# Nanobody substitutions against holo-ACP synthase

The target was holo-ACP synthase from Archangiaceae, possibly a single domain of the full protein.

Target sequence: MRLVGHGIDIVEVGRIRDLLATSREDFEPAWFTSVEQEAARQHPDPAAFYARRHAAKEAVLKALGTGLTQDIAPIDVEIQAQESGAPVVVLSGGALAVAKQLGIRRWLLSISDTEHLAIASALALQDDS

Starting nanobody: QVQLQESGGGLVQAGGSLRLSCTASGRPFSIRMMGWFRQAPGKDREFVAAIRWYGGKADNAGSVKGRFTISRDNAKNTVYLQMNSLKPEDTAVYYCAATDSEYTSFRYAAVYWGQGTQVTVSS

In silico complex, binder last:
Amino acid sequence: MRLVGHGIDIVEVGRIRDLLATSREDFEPAWFTSVEQEAARQHPDPAAFYARRHAAKEAVLKALGTGLTQDIAPIDVEIQAQESGAPVVVLSGGALAVAKQLGIRRWLLSISDTEHLAIASALALQDDS
Amino acid sequence: QVQLQESGGGLVQAGGSLRLSCTASGRPFSIRMMGWFRQAPGKDREFVAAIRWYGGKADNAGSVKGRFTISRDNAKNTVYLQMNSLKPEDTAVYYCAATDSEYTSFRYAAVYWGQGTQVTVSS
């Protein structure tokens, strides 16, 4: 396995909470898949849950090296949880297309948080050539 | 909380120019990209232009490429849309928008919206 991309991002939980309170109709469907929205409803603090997902999506997209000109939506990156609680990256749409072009075969994702901040680190891996 | 205020819209003859401004207030340091959408009567809202707040990389829709230029003034928390060689089909309500995302397409990530400013291009 060869490392070909790395992204890190930090998000204020309070900013996500404000977006949910004032702009939910634009923010929630633009940024989170239906799977993620359902999981957020089961969480005792949906803003913290969403902040972790937001940070993770940004970290993944940074590791892909994507920019303004690419046709990538935030919902192209879905963050799921394994039974262990470990986060898993699932790509679709434009994000998947870029990952395939780059030969990315595997993701390593780590998320940490406090009451006020969420941070995510994403590593993109390809097979040894 | 981020608030966006547009200005500079109006009536202009075809071939003319206008400059739109959008100023962010509240928590402007959380903005990563700003830009413009427009909506003509009876049409869907469409992307016009966006710029990264840091680094200044810009993107324009193909329909306005070469005619419109987006720029920013970070000290004033303001983005500008310089619209040259205006055509009647540019007539629309122009909306300022912003996102806290840096690495997604602005077309899908905008979450803060201004109230809109009318641009009318007469023949």
């Amino acid at each position: 396995m060869r490392l070909v991309g790395h992204g890190i991002d930090i998000v204020e939980v309070g900013r996500i909470r404000d977006l949910l309170a004032t702009s939910r109709e634009d923010f929630e469907p633009a940024w989170f898949t239906s799977v993620e929205q359902e999981a957020a409803r089961q969480h005792p603090d949906p803003a913290a849950f969403y902040a972790r997902r937001h940070a993770a999506k940004e970290a993944v997209l940074k590791a892909l090296g994507t920019g303004l000109t690419q046709d990538i939506a935030p919902i192209d990156v879905e963050i799921q949880a394994q039974e262990s609680g470990a986060p898993v990256v699932v790509l679709s749409g434009g994000a998947l297309a870029v990952a395939k072009q780059l030969g990315i075969r595997r993701w390593l994702l780590s998320i940490s948080d406090t009451e006020h901040l969420a941070i995510a680190s994403a590593l993109a891996l390809q097979d040894d050539s | 909380q981020v608030q966006l205020q547009e200005s500079g819209g109006g009536l202009v003859q075809a071939g003319g120019s206008l400059r739109l401004s959008c100023t962010a207030s509240g928590r402007p340091f959380s903005i990563r990209m700003m830009g413009w959408f427009r909506q003509a009567p009876g049409k869907d809202r469409e992307f016009v232009a966006a710029i990264r707040w840091y680094g200044g990389k810009a993107d324009n829709a193909g329909s306005v490429k070469g005619r419109f230029t987006i720029s920013r003034d970070n000290a004033k928390n303001t983005v500008y849309l310089q619209m040259n060689s205006l055509k009647p089909e540019d007539t629309a309500v122009y909306y300022c928008a912003a996102t806290d995302s840096e690495y997604t397409s602005f077309r899908y990530a905008a979450v803060y919206w201004g109230q809109g400013t009318q641009v009318t291009v007469s023949s």

The site combined several target helices, carrying Arg15, Leu19, Phe27, Trp31, His54 and Glu58, with a loop running from Thr66 to Ala73. The nanobody engaged it mainly through CDR3. Residues are numbered sequentially along each chain, not by an antibody scheme. All structures and binding outcomes were computed rather than measured.

## 1. R27I and S105Y

The mutant carrying R27I and S105Y was predicted to bind worse than the starting nanobody. Binder Arg27 had formed salt bridges with target Glu12 and Asp18, which isoleucine cannot make, and binder Ser105 had paired its backbone with that of target Ile72. The new complex could not be modelled reliably, so the cause stayed uncertain.

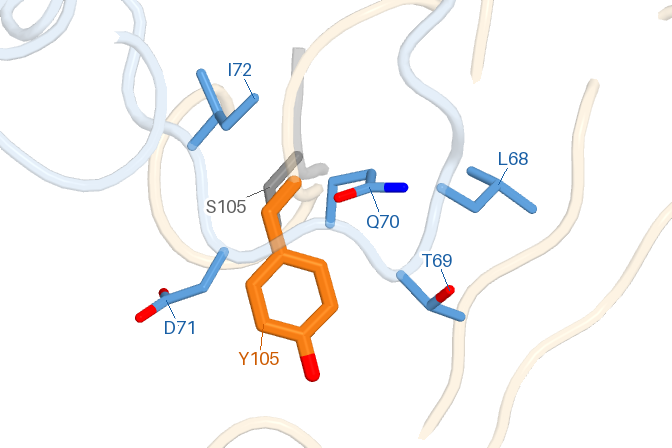
S105Y beside target Leu68 to Ile72, with the old side chain gray, the new one orange and target residues blue. Throughout, dashed lines are the polar contacts of just the one model drawn; the text goes by what most predictions agree on, which may be fewer bonds.

## 2. T99K

With T99K, predicted binding was far weaker. Thr99 in CDR3 had only grazed target Trp31. A long, charged lysine may have been hard to accommodate there, but no dependable structure emerged to show this.

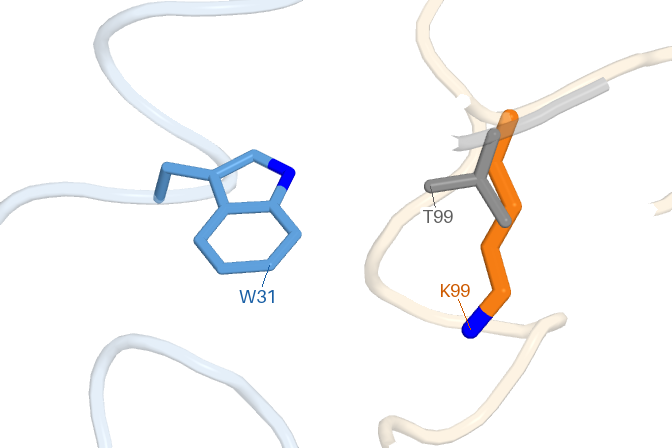
T99K near target Trp31.

## 3. S30Y, R52I and Y108R

Together, S30Y, R52I and Y108R strengthened predicted binding, and this mutant replaced the start as the working design. In CDR1, Ser30 had hardly reached target Arg15, whereas Tyr30 lay against it and hydrogen-bonded to target Glu12. Ile52 in CDR2 kept the contact with target Leu68, now through a nonpolar side chain. In CDR3, Arg108 replaced tyrosine's hydrogen bond to target Asp71 with a salt bridge. Any of the three could have contributed.

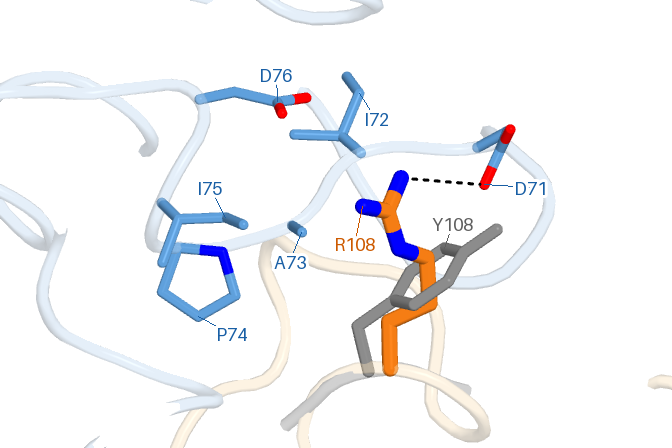
Y108R beside target Asp71 to Asp76.

## 4. S101T

The S101T mutant was predicted to bind better and became the working design. Like serine, binder Thr101 rested on target Trp31 and hydrogen-bonded to target Glu58. Its neighbour Asp100 gained packing and a hydrogen bond with that same tryptophan, suggesting that the extra methyl group helped settle this part of CDR3.

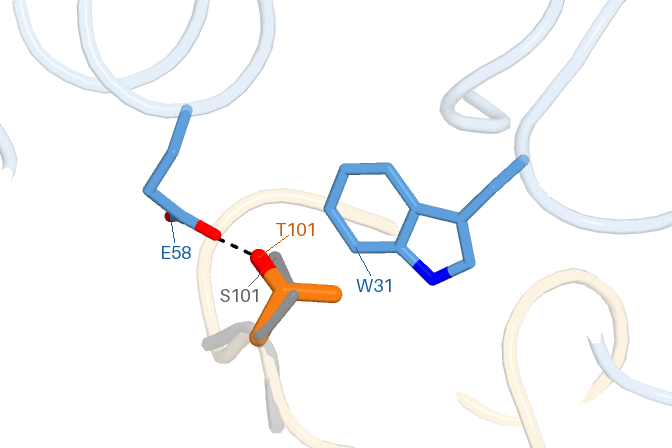
S101T with target Trp31 and Glu58.

## 5. D59Y, A109L and Y112K

Combining D59Y, A109L and Y112K made predicted binding far weaker. Binder Asp59, Ala109 and Tyr112 had sat against target Leu68, Pro74 and Leu19, respectively. Added bulk or a charge beside these nonpolar residues may have fitted poorly, though the mutant's placement was too uncertain to tell.

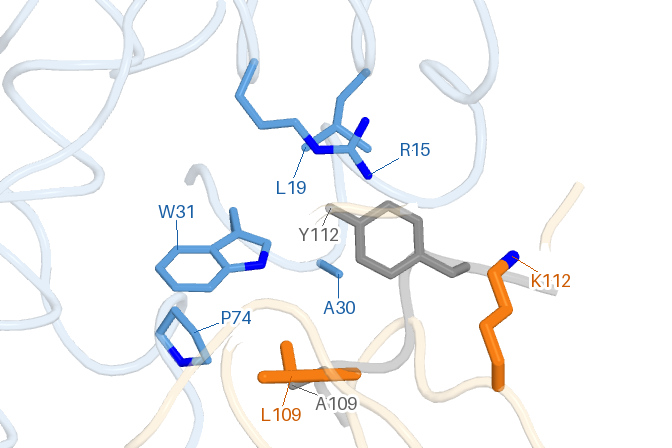
A109L and Y112K with target Arg15, Leu19, Trp31 and Pro74.

## 6. Y30S and D100E

Y30S with D100E was predicted to bind worse than the working design. Restoring binder Ser30 removed the hydrogen bond to target Glu12. Binder Glu100 kept the salt bridge to target Arg15 but lost aspartate's hydrogen bonds to target Trp31 and His54, perhaps because its carboxylate reached too far.

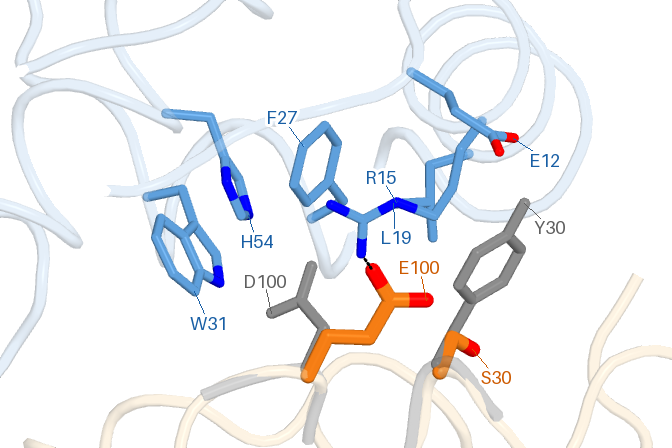
D100E and Y30S with target Glu12, Arg15, Trp31 and His54.

## 7. D100E and E102A

Pairing D100E with E102A also weakened predicted binding. Binder position 102 only brushed the target loop with either side chain, while Glu100 again lacked the hydrogen bonds to target Trp31 and His54. The repeated loss pointed to side-chain length at position 100, although D100E was never tried alone.

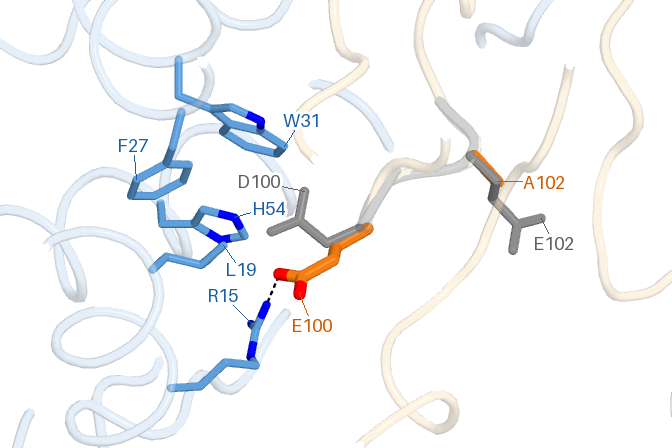
D100E and E102A with target Arg15, Trp31 and His54.

## 8. K57R and A58T

K57R and A58T left predicted binding about the same and were not kept. Both CDR2 positions stayed at the fringe of the interface, making only glancing contact around target Leu68 and Thr69.

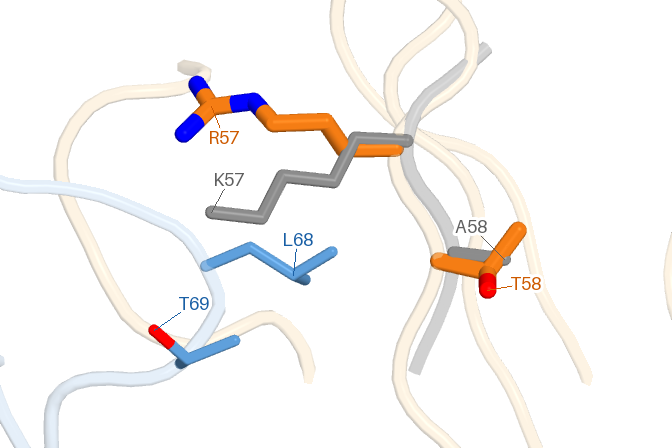
K57R and A58T near target Leu68 and Thr69.

## 9. A110R and V111L

The mutant with A110R and V111L was predicted to bind far worse. Binder Val111 had nestled against target Leu19 and Phe27. Leu111 held no lasting contact, and binder Arg110 met the phenylalanine instead. Hydrogen bonds to target Glu12 and His54 also disappeared, and new contacts along the target loop apparently did not compensate.

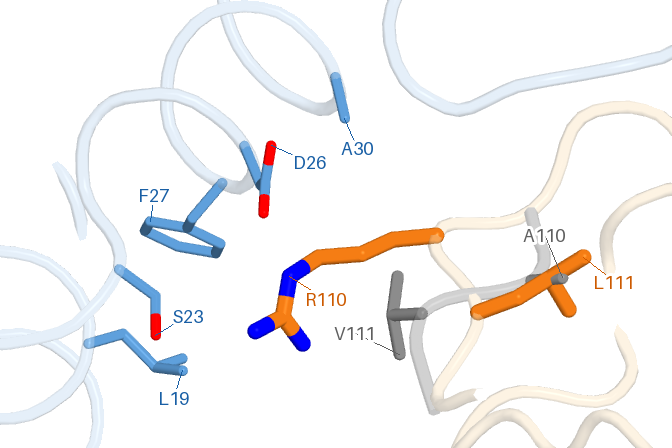
V111L and A110R near target Leu19 and Phe27, with the old binder laid onto the new pose.

## 10. Y30D, A58G and D100A

Predicted binding was weaker after Y30D, A58G and D100A. Binder Ala100 gave up the salt bridge to target Arg15 and the hydrogen bonds to target Trp31 and His54. Binder Asp30 still touched that arginine but lacked tyrosine's bond to target Glu12, while binder position 58 remained peripheral. The lost polar contacts were the likeliest cause.

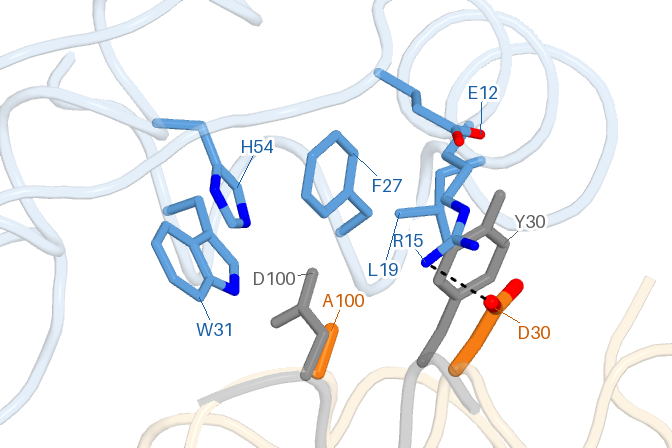
D100A and Y30D with target Glu12, Arg15, Trp31 and His54.

## 11. S105G, A110H and Y112Q

S105G, A110H and Y112Q gave far weaker predicted binding. Binder Gly105 lost serine's hydrogen bonds to the backbone of target Ile72, possibly through added flexibility as well as the missing hydroxyl. Binder Gln112 lost tyrosine's packing against target Leu19, and His110 found no stable partner. The nanobody shifted, giving up its bonds to target Glu12 and His54.

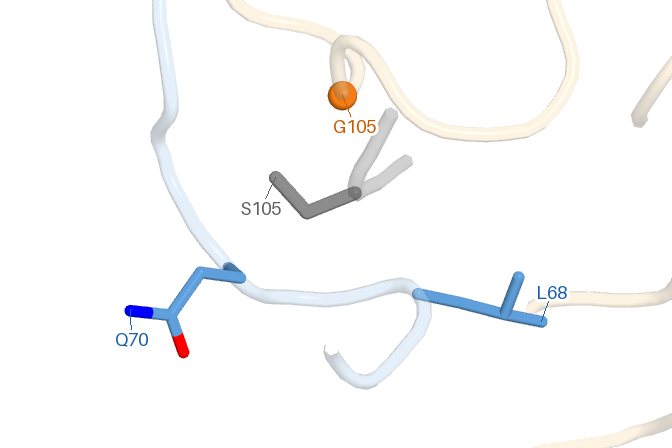
S105G near target Leu68 and Gln70, with the old binder laid onto the new pose.

## 12. A58T

On its own, A58T made no appreciable difference to predicted binding and was not carried forward. Threonine, like alanine, only skimmed target Leu68, in keeping with mutant 8.

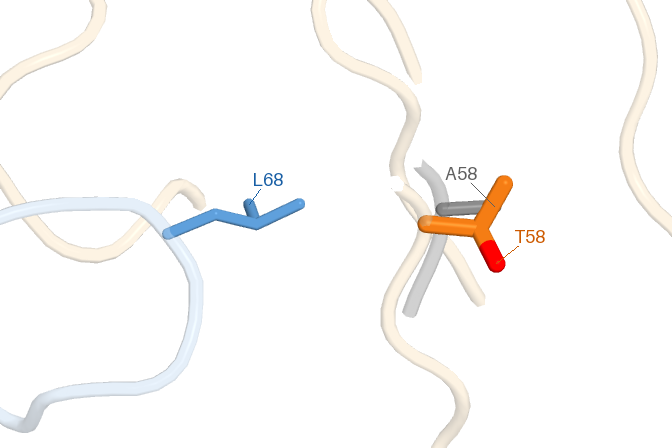
A58T near target Leu68.

## 13. T101S and A110V

With T101S and A110V, predicted binding was essentially unchanged, so the working design stood. Binder Ser101 retained the contacts with target Trp31 and Glu58, and binder position 110 still scarcely met target Asp26. Given mutant 4, Val110 may have offset the return to serine, but the contacts did not settle this.

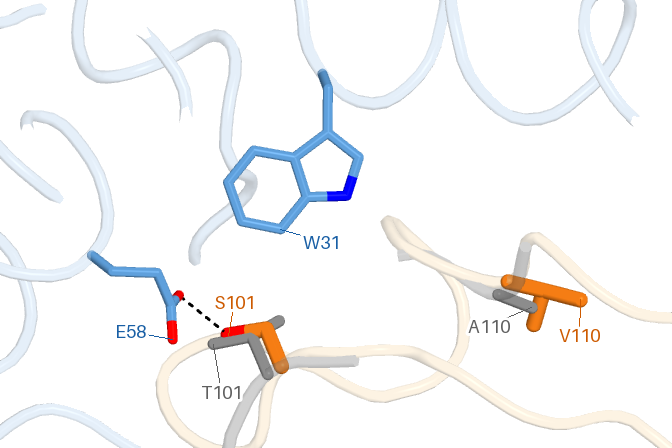
T101S and A110V with target Trp31 and Glu58.

## 14. M33I, Y103H and S105Y

The combination of M33I, Y103H and S105Y was predicted to bind far worse. Binder Ile33 preserved the contact with target Leu68, but the smaller His103 no longer rested on target Leu61. Binder Tyr105 spread along the target loop and kept the backbone pairing with Ile72, while losing serine's side-chain hydrogen bond. Either loss could have outweighed the added packing.

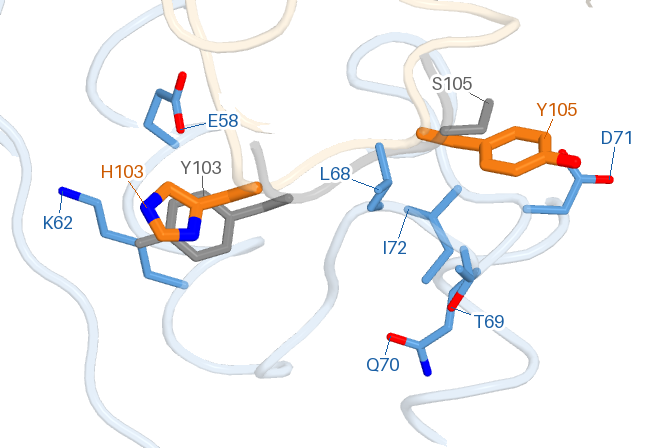
S105Y and Y103H with target Glu58, Lys62 and Leu68 to Ile72.

## 15. T99A and V111I

T99A and V111I gave stronger predicted binding, and both entered the working design. Binder position 99 had no persistent target contact before or after. Binder Ile111 covered target Leu19 and Phe27 as valine had. It may have filled this hydrophobic patch more fully while keeping the branching near the backbone that leucine lacks, although an indirect effect of Ala99 was also possible.

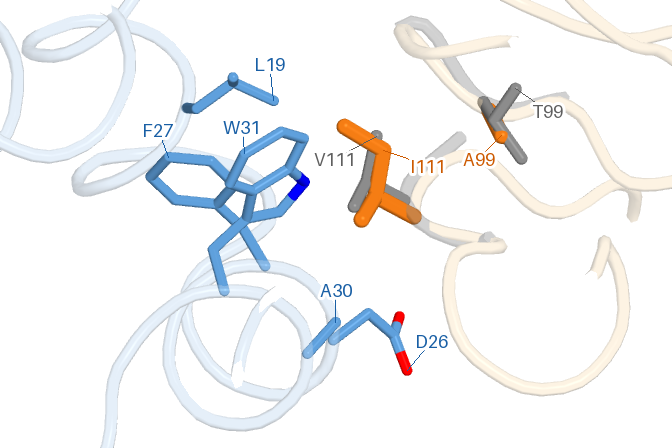
V111I and T99A with target Leu19, Phe27 and Trp31.

## 16. Y103P

Y103P alone made predicted binding far weaker. Binder Tyr103 had lain across target Glu58, Leu61 and Lys62, with its backbone hydrogen-bonded to target Thr66. Proline removes both the aromatic ring and the backbone NH, and it constrains the loop. These were plausible causes, but the mutant yielded no trustworthy complex.

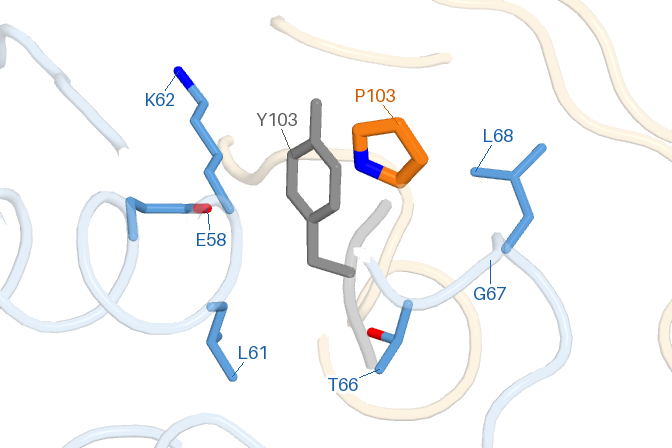
Y103P with target Glu58, Leu61, Lys62 and Thr66.

## 17. S105K and I111R

The mutant bearing S105K and I111R was predicted to bind far worse. Binder Arg111 made little contact with target Leu19 and left Phe27, as might be expected of a charge on a hydrophobic patch. Binder Lys105 paired its backbone with target Gln70 instead of Ile72. The nanobody moved, and its Asp100 lost hold of target Trp31 and His54.

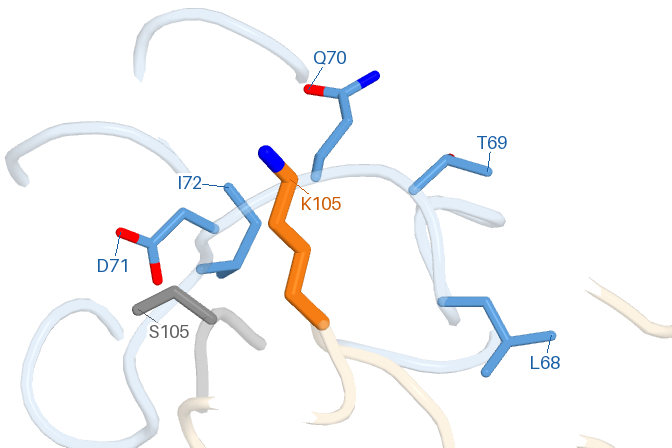
S105K beside target Leu68 to Ile72.

## 18. D100Q and I111V

After D100Q and I111V, predicted binding was far weaker. The binder's neutral Gln100 formed a hydrogen bond rather than a salt bridge with target Arg15, and it lost the bonds to target Trp31 and His54. Binder Val111 retained packing against target Phe27 but not Leu19. Both substitutions may have contributed.

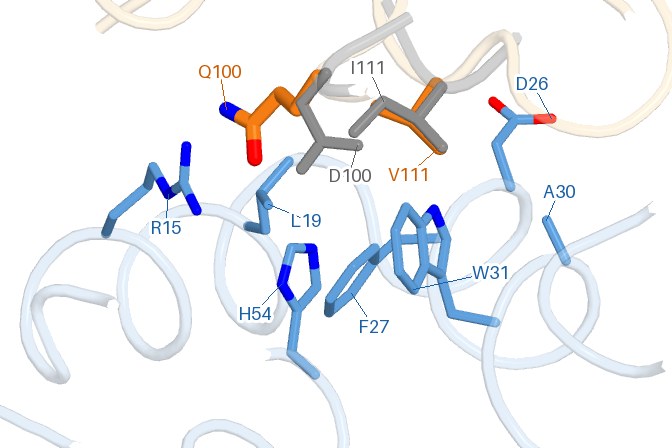
D100Q and I111V with target Arg15, Leu19, Phe27, Trp31 and His54.

## The final design and what the predictions favored

Mutant 15 was the best overall and was predicted to bind far better than the start, with a confidently modelled interface. It carried S30Y, R52I, T99A, S101T, Y108R and V111I.

Final nanobody: QVQLQESGGGLVQAGGSLRLSCTASGRPFYIRMMGWFRQAPGKDREFVAAIIWYGGKADNAGSVKGRFTISRDNAKNTVYLQMNSLKPEDTAVYYCAAADTEYTSFRRAAIYWGQGTQVTVSS

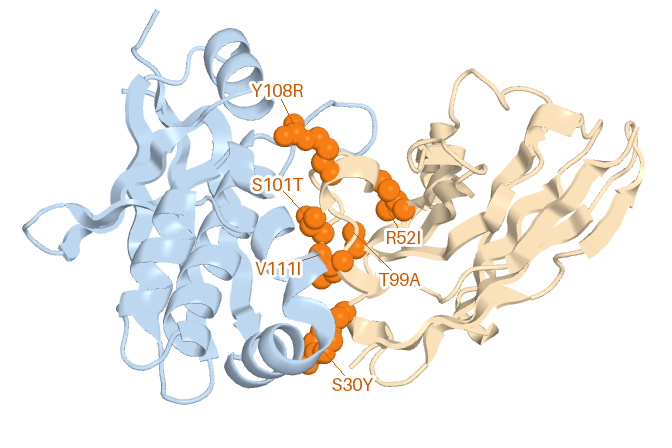
The final complex, with the target pale blue, the binder pale orange and side chains differing from the start as orange spheres.

The predictions favored an interface carried by CDR3. Its polar core was a short acid at binder position 100, facing target Arg15, Trp31 and His54, and a small hydroxyl residue at 101, facing target Glu58. Tyrosine at 103 suited target Leu61 and Lys62, serine at 105 suited the backbone of target Ile72, and isoleucine at 111 with tyrosine at 112 covered the target's Leu19 and Phe27 patch. Around these, binder Tyr30, Ile52 and Arg108 were favored as a set, the arginine bridging to target Asp71 and Asp76.

The predictions disfavored lysine at binder position 99 and proline at 103. On the evidence of combined substitutions only, they also argued against lengthening or neutralizing Asp100, putting glycine or a large residue at 105, using leucine or arginine at 111, and trading Tyr112 for lysine or glutamine. Modest changes at binder positions 57 and 58 made little predicted difference.